A helical minibinder against S100 beta

We start with a minibinder of 66 residues, folded into three helices. Its third helix lies along a largely hydrophobic surface of the target, its first runs beside the target's C-terminal helix, and its second touches the edge of the site. The target is the calcium-binding protein S100 beta, from a fish of the order Cyprinodontiformes.

Target sequence: MSELENAMATIIAVFQKYSEREGDKHKLKKSELKDLLHDELPDLMAHVKDQSTLDSLMESLDADGDSECNFQEFMTFVSVVTACCHEFFEHEDE

Starting binder sequence: SESIEDIRKEATKLLREIHKEMKDGDDIEAIEKLIDKLEDRYDPFVVFILYLIVIIIKIIKKRRKQ

In silico complex, binder last:
């Protein structure tokens, strides 16, 4: 399995690990998103000082206003972050 | 909801400001201090995204040094 194939499979598996816990097993509710962030992004969560940050994140990911985050919304978030990181390195040699 | 392009443009602008303040030392405390300076000027969600971007950039830079 190639590195790219493994990376794609891992992103899907991480999302499903938390979305399958309760309710709609194909979407992340706020509590499941919180668990995902704490367990998968602990260094990021160490910087979160205010509960309102999680509320803002869920609201930003919740494009259709159903108070849950589907996989496409999660992938939009991943895509934005990854693209910003890549663009940073495109300008590093300036 | 903001468009993908709007989020990318805002995040890129903030990342450029952080890059100008970074030195050759990439420790997390220096980066946190720079983000803490900007925290009150920006939406908490934008700051949250900026922390994540910086963490990933540090991982990539560490991998390149190995």
């Amino acid at each position: 399995m190639s590195e790219l194939e493994n990376a794609m499979a891992t992103i899907i598996a991480v999302f499903q690990k938390y979305s399958e816990r309760e309710g709609d097993k194909h979407k992340l509710k706020k509590s499941e998103l919180k668990d995902l962030l704490h367990d998968e992004l602990p260094d990021l969560m160490a910087h979160v000082k205010d509960q309102s940050t999680l509320d803002s994140l869920m609201e930003s990911l919740d494009a259709d206003g159903d108070s849950e985050c589907n996989f496409q919304e999660f992938m939009t978030f991943v895509s934005v972050v990854t693209a910003c990181c890549h663009e940073f390195f495109e300008h590093e040699d300036e | 909801s903001e468009s993908i392009e709007d989020i990318r443009k805002e995040a890129t602008k903030l990342l450029r400001e952080i890059h100008k303040e970074m030195k050759d030392g990439d420790d997390i405390e220096a980066i946190e201090k720079l983000i803490d300076k900007l925290e009150d000027r920006y939406d908490p969600f934008v700051v949250f995204i900026l922390y994540l971007i910086v963490i990933i950039i540090k991982i990539i830079k560490k991998r390149r040094k190995q």

All the structures here, and the effects of every sequence change, are computed predictions rather than measurements.

On the binder's third helix, Phe45, Phe48 and Leu52 meet a patch that includes the target's Leu44, Leu57 and Phe77. Farther along, binder residues Ile53, Ile56, Ile57 and Ile60 cover the target's Cys85, Phe88 and Phe89. From the first helix, Arg8 forms a salt bridge with the target's Glu87, while Leu15 and His19 rest on its Phe88. This design is our first baseline, meaning the best design so far, from which each variant is made.

The first variant combines Arg8Tyr, Thr12Lys and Phe45Val, and it is predicted to be a better binder than the baseline. Position 8 gives up its salt bridge and lays a tyrosine against the target's Val80 and Cys84, while Lys12, a helical turn away, takes over the pairing with the target's Glu87. The smaller Val45 keeps the target's Ser56 and Leu57 but leaves its Ser60, which now makes a backbone hydrogen bond with the binder's Ile4. We cannot divide the credit among the three mutations, and all are carried forward.

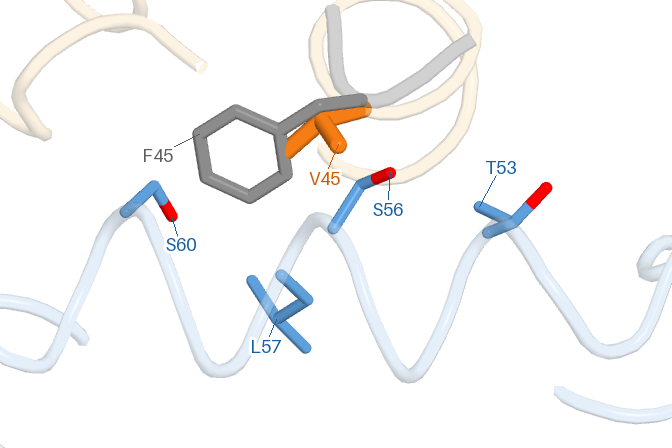
Phe45Val near the target's Thr53, Ser56, Leu57 and Ser60, with the old side chain in gray, the new one in orange and target residues in blue. Each close-up shows one of several predicted models, with close polar atoms joined by dashes; the discussion ignores those that don't recur across predictions.

Making Phe48Leu and Ile57Val together seems to do nothing for predicted binding. Phe48 reaches broadly across the target, from Leu37 and Met45 to Thr53 and Leu57, whereas leucine holds only the target's Leu44 and Val48. Val57 keeps the same partners as the isoleucine. Smaller hydrophobic side chains are apparently adequate here, but the baseline stays as it is.

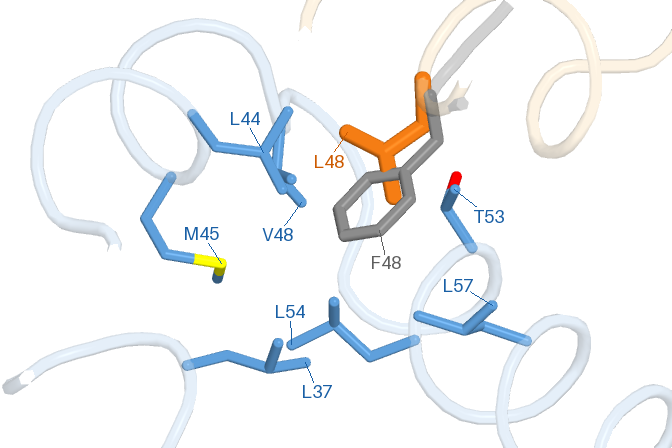
Phe48Leu among target residues including Leu37, Leu44, Val48 and Leu57.

Glu39Gln with Ile57Leu appears inconsequential for modelled binding. At binder position 39, a salt bridge to the target's Lys49 becomes a hydrogen bond with some packing, so a neutral polar group may serve as well as the charge. The new leucine still meets the target's Cys85, Phe88 and Phe89. Neither mutation is kept.

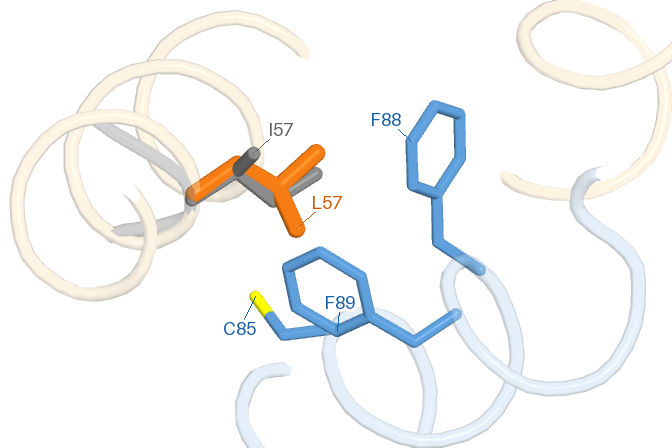
Ile57Leu beside the target's Cys85, Phe88 and Phe89.

Next we compare His19Gly, Phe48Leu and Ile57Val with the baseline, and the computed outcome is flat. We have seen the last two together already, so the new element is the glycine, which removes the histidine's contact with the target's Phe88. That suggests the histidine contributes little in this setting. The baseline is unchanged.

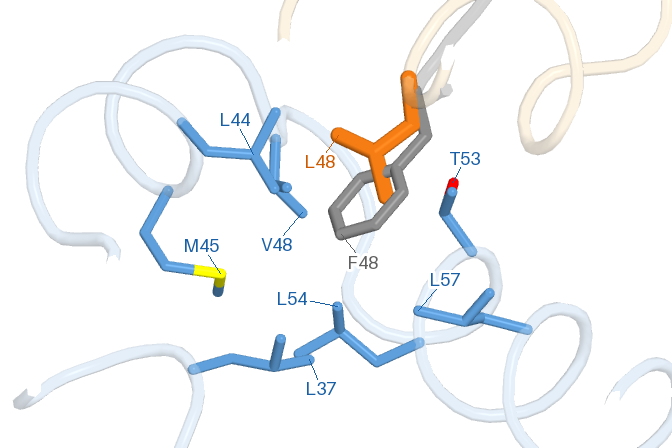
Phe48Leu with the surrounding target residues, including Leu44, Met45, Val48 and Thr53.

The variant with Ile7Asn and Ile18Leu is set against the baseline, and its predicted binding is superior. Ile7 only grazes the target's Ser60, but asparagine hydrogen-bonds to it, an amide being a natural partner for a small polar residue. Binder position 18 has no consistent target contact before or after. Nearby, the binder's Glu2 and Ile4 gain contacts with that same serine. Better anchoring of the binder's N-terminal end is a plausible reason, although the two mutations are not tested apart. Both join the baseline.

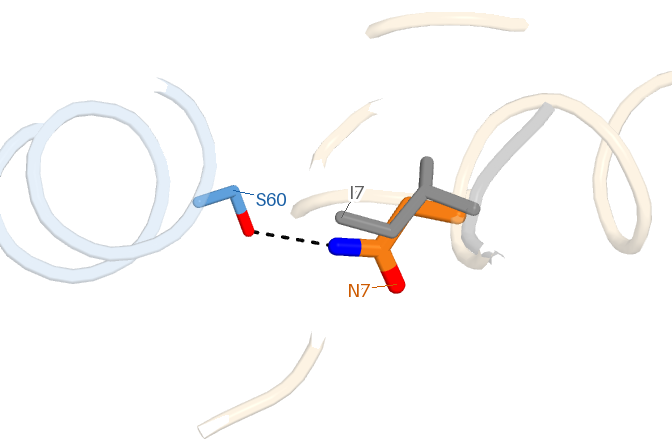
Ile7Asn next to the target's Ser60.

The Leu15Thr variant is predicted to be a worse binder than the baseline. Threonine still touches the target's Phe88, but it is shorter and more polar than leucine and may cover the ring less well. The binder's Glu5 also loses touch with the target's Thr76. The contacts offer no firmer explanation, and we leave this variant behind.

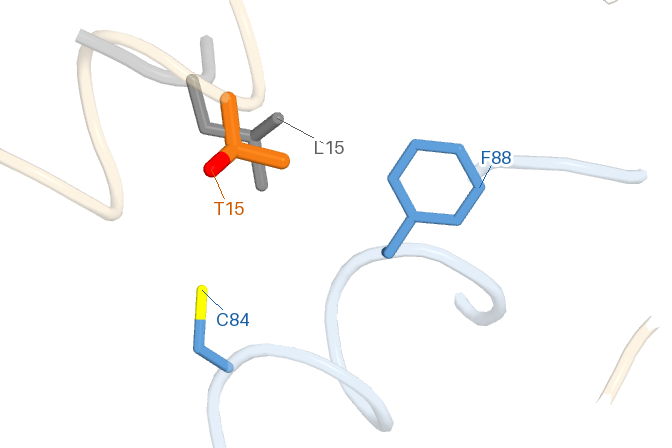
Leu15Thr beside the target's Cys84 and Phe88.

Introducing Tyr8Trp, Phe48Trp and Arg64Asn seems to hurt predicted binding a great deal. Trp8 spreads onto the target's Phe77 and Val81, and Trp48 also reaches that phenylalanine while losing the target's Met45. The short Asn64 gives up both the arginine's packing against the target's Phe89 and its salt bridge to Glu92. The tryptophans may crowd the site, the lost arginine may matter, or both. Notice that touching more of the target, as Trp8 does, is no guarantee of a better design. All three are dropped.

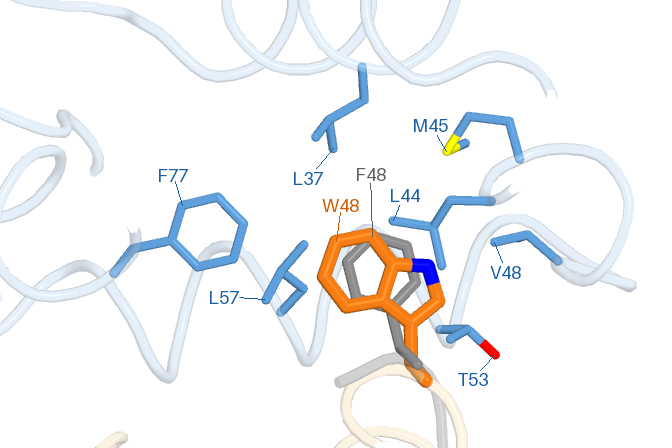
Phe48Trp among target residues including Leu44, Met45, Leu57 and Phe77.

Ser1Pro with Ile60Val appears detrimental to modelled binding. Proline settles against the target's Glu59, which the serine only brushes, and Val60 stays on the target's Phe89. Valine may cover that ring less fully, but the contacts do not really account for the decline. Neither mutation goes forward.

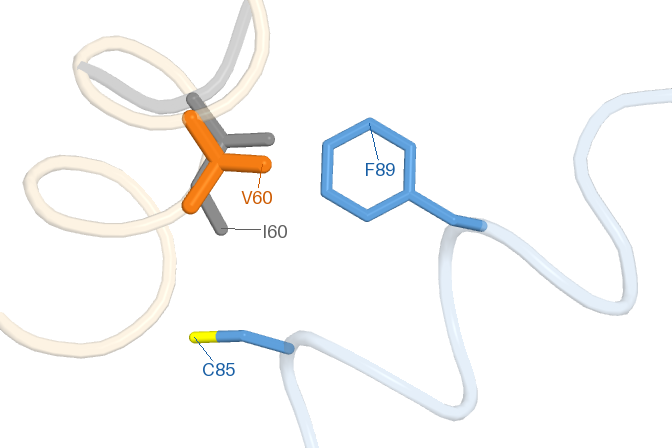
Ile60Val near the target's Cys85 and Phe89.

Now we take Leu15Thr, His19Ala and Ile53Val together, and the computed outcome is positive for binding. Thr15 remains on the target's Phe88, and Val53 on its Cys84 and Cys85. Ala19, small as it is, touches the target's His91 as well as Phe88. The binder's Arg16 and Met22 also come into contact with His91 and Phe88 respectively, although its Lys12 loses the salt bridge to the target's Glu87.

Remember that Leu15Thr alone is unfavorable. Perhaps shrinking several neighboring side chains at once lets the target's C-terminal helix settle closer, or perhaps the other mutations simply outweigh the threonine's cost. All three enter the baseline.

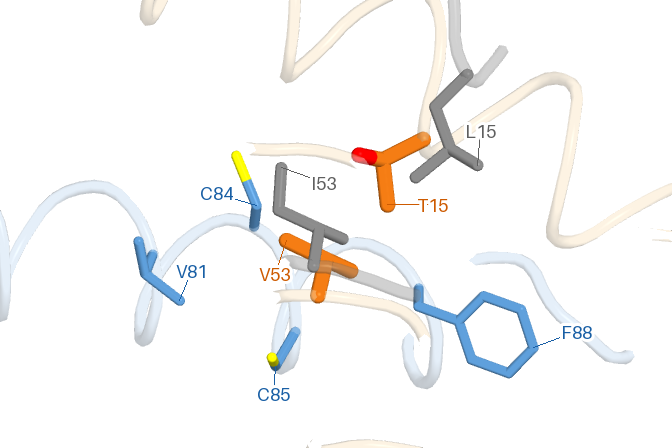
Ile53Val and Leu15Thr with the target's Val81, Cys84, Cys85 and Phe88.

Set against this baseline, Glu32Met is superior in predicted binding. The glutamate on the second helix hardly reaches the target's His47, whereas methionine lies against it. Here a single mutation earns the credit, probably because a flexible, nonpolar side chain suits the face of the histidine ring. A new salt bridge between the binder's Asp36 and the target's Lys49 may contribute too. We keep Met32.

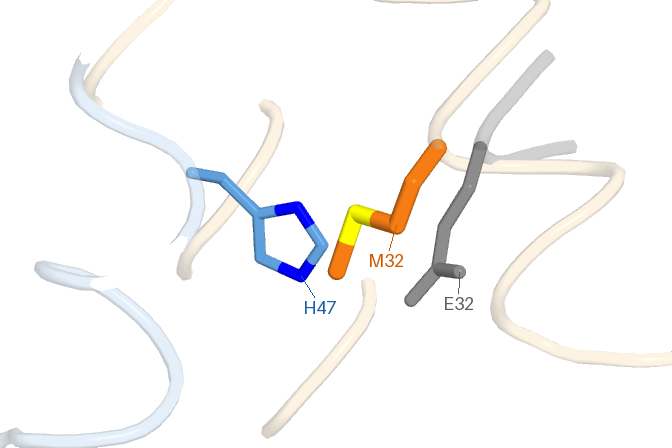
Glu32Met beside the target's His47.

The variant carrying Ile4Met and Tyr51Lys is expected to bind the target better than the baseline does. Met4 retains the target's Leu61 and Thr76, extends to its Val80, and engages its Ser60 more fully, adding a hydrogen bond between the two backbones. Lys51 lies against the target's His47 as the tyrosine does, and also hydrogen-bonds to its backbone. The salt bridge from the binder's Asp36 disappears, so it seems dispensable. Either mutation could explain the gain, and both are retained.

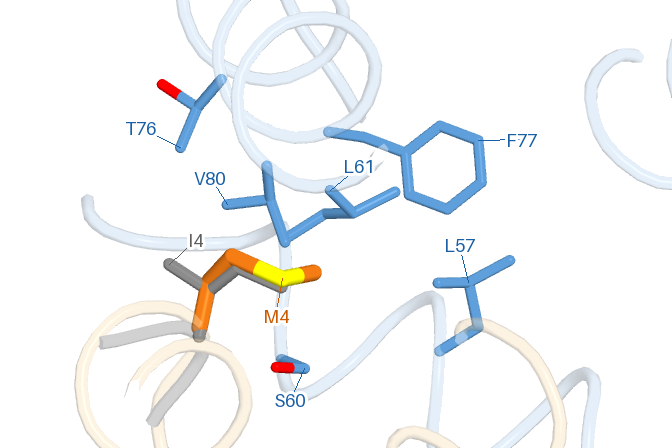
Ile4Met among target residues including Ser60, Leu61, Thr76 and Val80.

Combining Phe48Tyr and Leu52Phe seems to hurt badly in the prediction. Tyr48 loses the target's Leu37 and Met45, and it brings a hydroxyl group into hydrophobic surroundings. Phe52 meets the same target residues as the leucine, Leu41, Leu44, Phe77 and Val81, but must fit a larger, rigid ring among them. Buried polarity and crowding are both reasonable suspects. The baseline keeps Phe48 and Leu52.

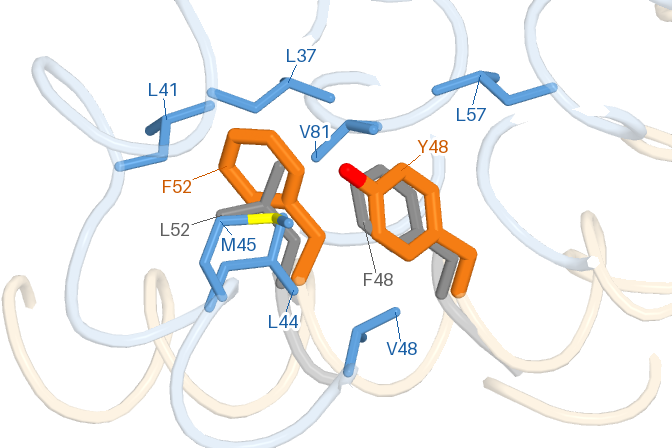
Phe48Tyr and Leu52Phe with target residues including Leu37, Leu41, Leu44, Met45 and Val81.

The combination of Glu2Asp, Phe48Tyr and Ile60His appears detrimental to computed binding. Asp2 preserves a backbone hydrogen bond to the target's Ser60, and Tyr48 again loses the target's Leu37 and Met45. His60 puts a more polar side chain on the target's Phe89, and the binder's Arg64 slips off that ring. Tyrosine at 48 is common to this setback and the previous one, which makes it suspect without proving it responsible. None of these is kept.

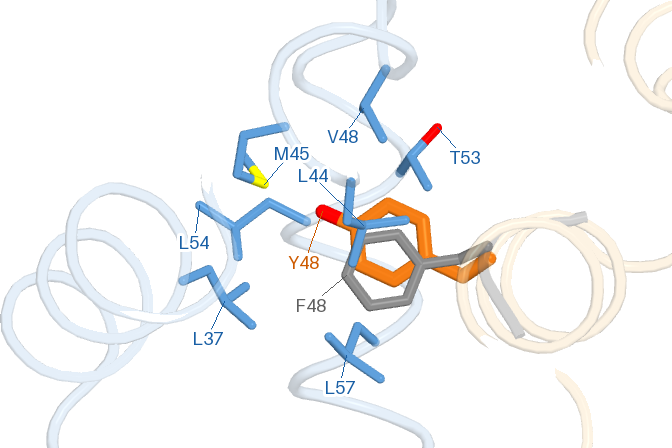
Phe48Tyr among target residues including Leu37, Met45, Val48 and Leu57.

For Glu29His against the baseline, the computed result is level. The glutamate hydrogen-bonds to the target's His47 and rests against it, while the new histidine makes only glancing contact. That bond may be worth little at the edge of the site, or a new one from the binder's Ser1 to the backbone of the target's Ser56 may compensate. Glu29 stays.

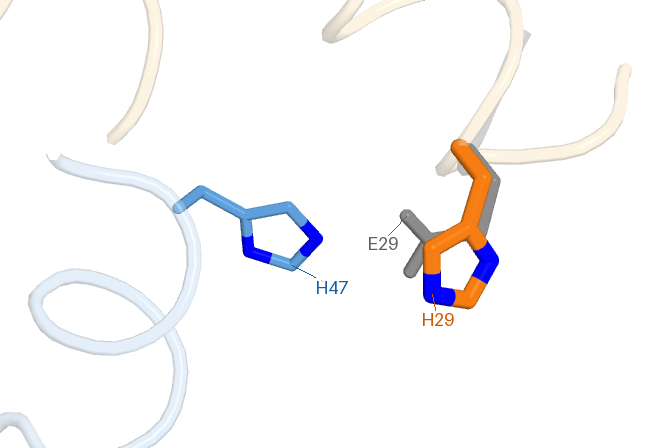
Glu29His next to the target's His47.

When Phe48Leu alone is set against the baseline, its predicted binding is indistinguishable. Leucine holds the target's Leu44, Thr53 and Leu57 and lets go of Leu37, Met45, Val48 and Phe77. This refines our reading of the tyrosine variants: leucine also loses the target's Leu37 and Met45, at no evident cost, so that loss alone is unlikely to explain them. If position 48 is to blame there, added bulk or polarity is the likelier cause. We stay with phenylalanine.

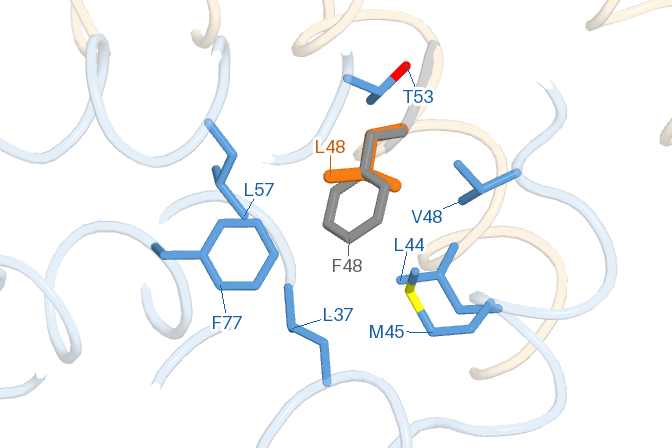
Phe48Leu with target residues including Leu44, Thr53, Leu57 and Phe77.

The Asn7Val variant is predicted to be about as good a binder as the baseline. Valine gives up the hydrogen bond to the target's Ser60 and scarcely touches it, while the binder's Met4 and Ile49 gain contact with the target's Phe77. So the asparagine's bond seems unnecessary in this setting, perhaps because packing makes up for it, and we should be wary of crediting it with the earlier gain. Asn7 remains.

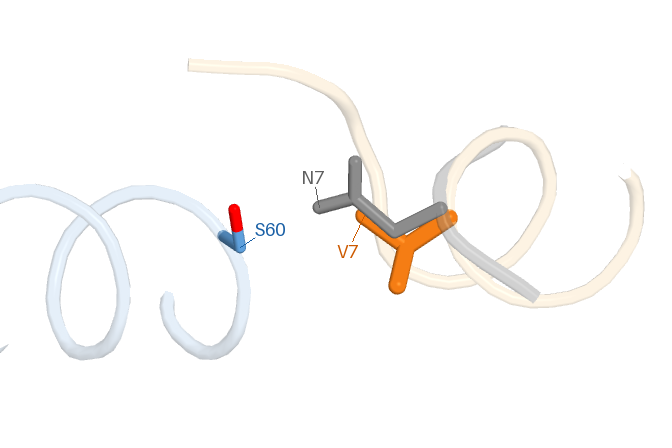
Asn7Val beside the target's Ser60.

The best design overall is therefore the baseline reached with Ile4Met and Tyr51Lys. It also carries Ile7Asn, Arg8Tyr, Thr12Lys, Leu15Thr, Ile18Leu, His19Ala, Glu32Met, Phe45Val and Ile53Val. It is predicted to bind far better than the starting design, and its interface is modelled with confidence.

Final binder sequence: SESMEDNYKEAKKLTRELAKEMKDGDDIEAIMKLIDKLEDRYDPVVVFILKLVVIIIKIIKKRRKQ

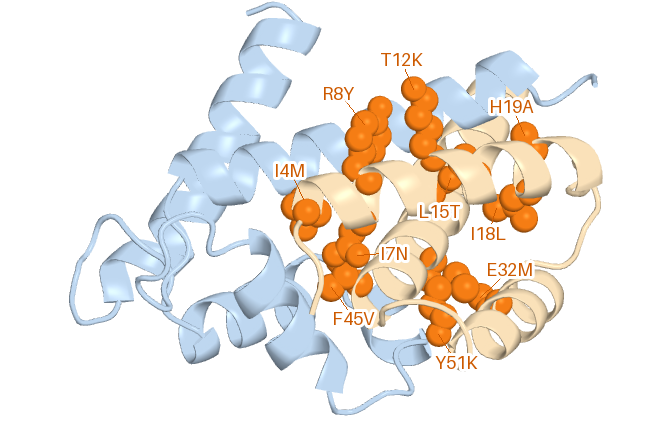
The whole final complex, with the target in pale blue, the binder in pale orange and the side chains that differ from the start as orange spheres.

What, then, does this target want from a binder? The predictions favor a hydrophobic third helix with side chains of moderate size. Phenylalanine or leucine at 48 and leucine at 52 fill the patch around the target's Leu44, Leu57 and Phe77, with valine alongside at 45. An aliphatic residue at binder position 57, isoleucine at 60 and arginine at 64 cover the region around the target's Phe89. Facing its Cys84, Cys85 and Phe88, the smaller Thr15, Ala19 and Val53 are favored as a set.

Around that core, the predictions favor methionine at 32 against the target's His47. With less certainty about each one's share, they also favor lysine at 51 by the same histidine, methionine at 4 by the target's Ser60 and Leu61, and tyrosine at 8 with lysine at 12 along its C-terminal helix. Individual polar contacts from binder positions 7, 29 and 39 look negotiable. The predictions disfavor threonine at 15 on its own, and combinations that put tryptophan at 8, tyrosine or tryptophan at 48 or phenylalanine at 52, or that replace the binder's Ile60 or Arg64.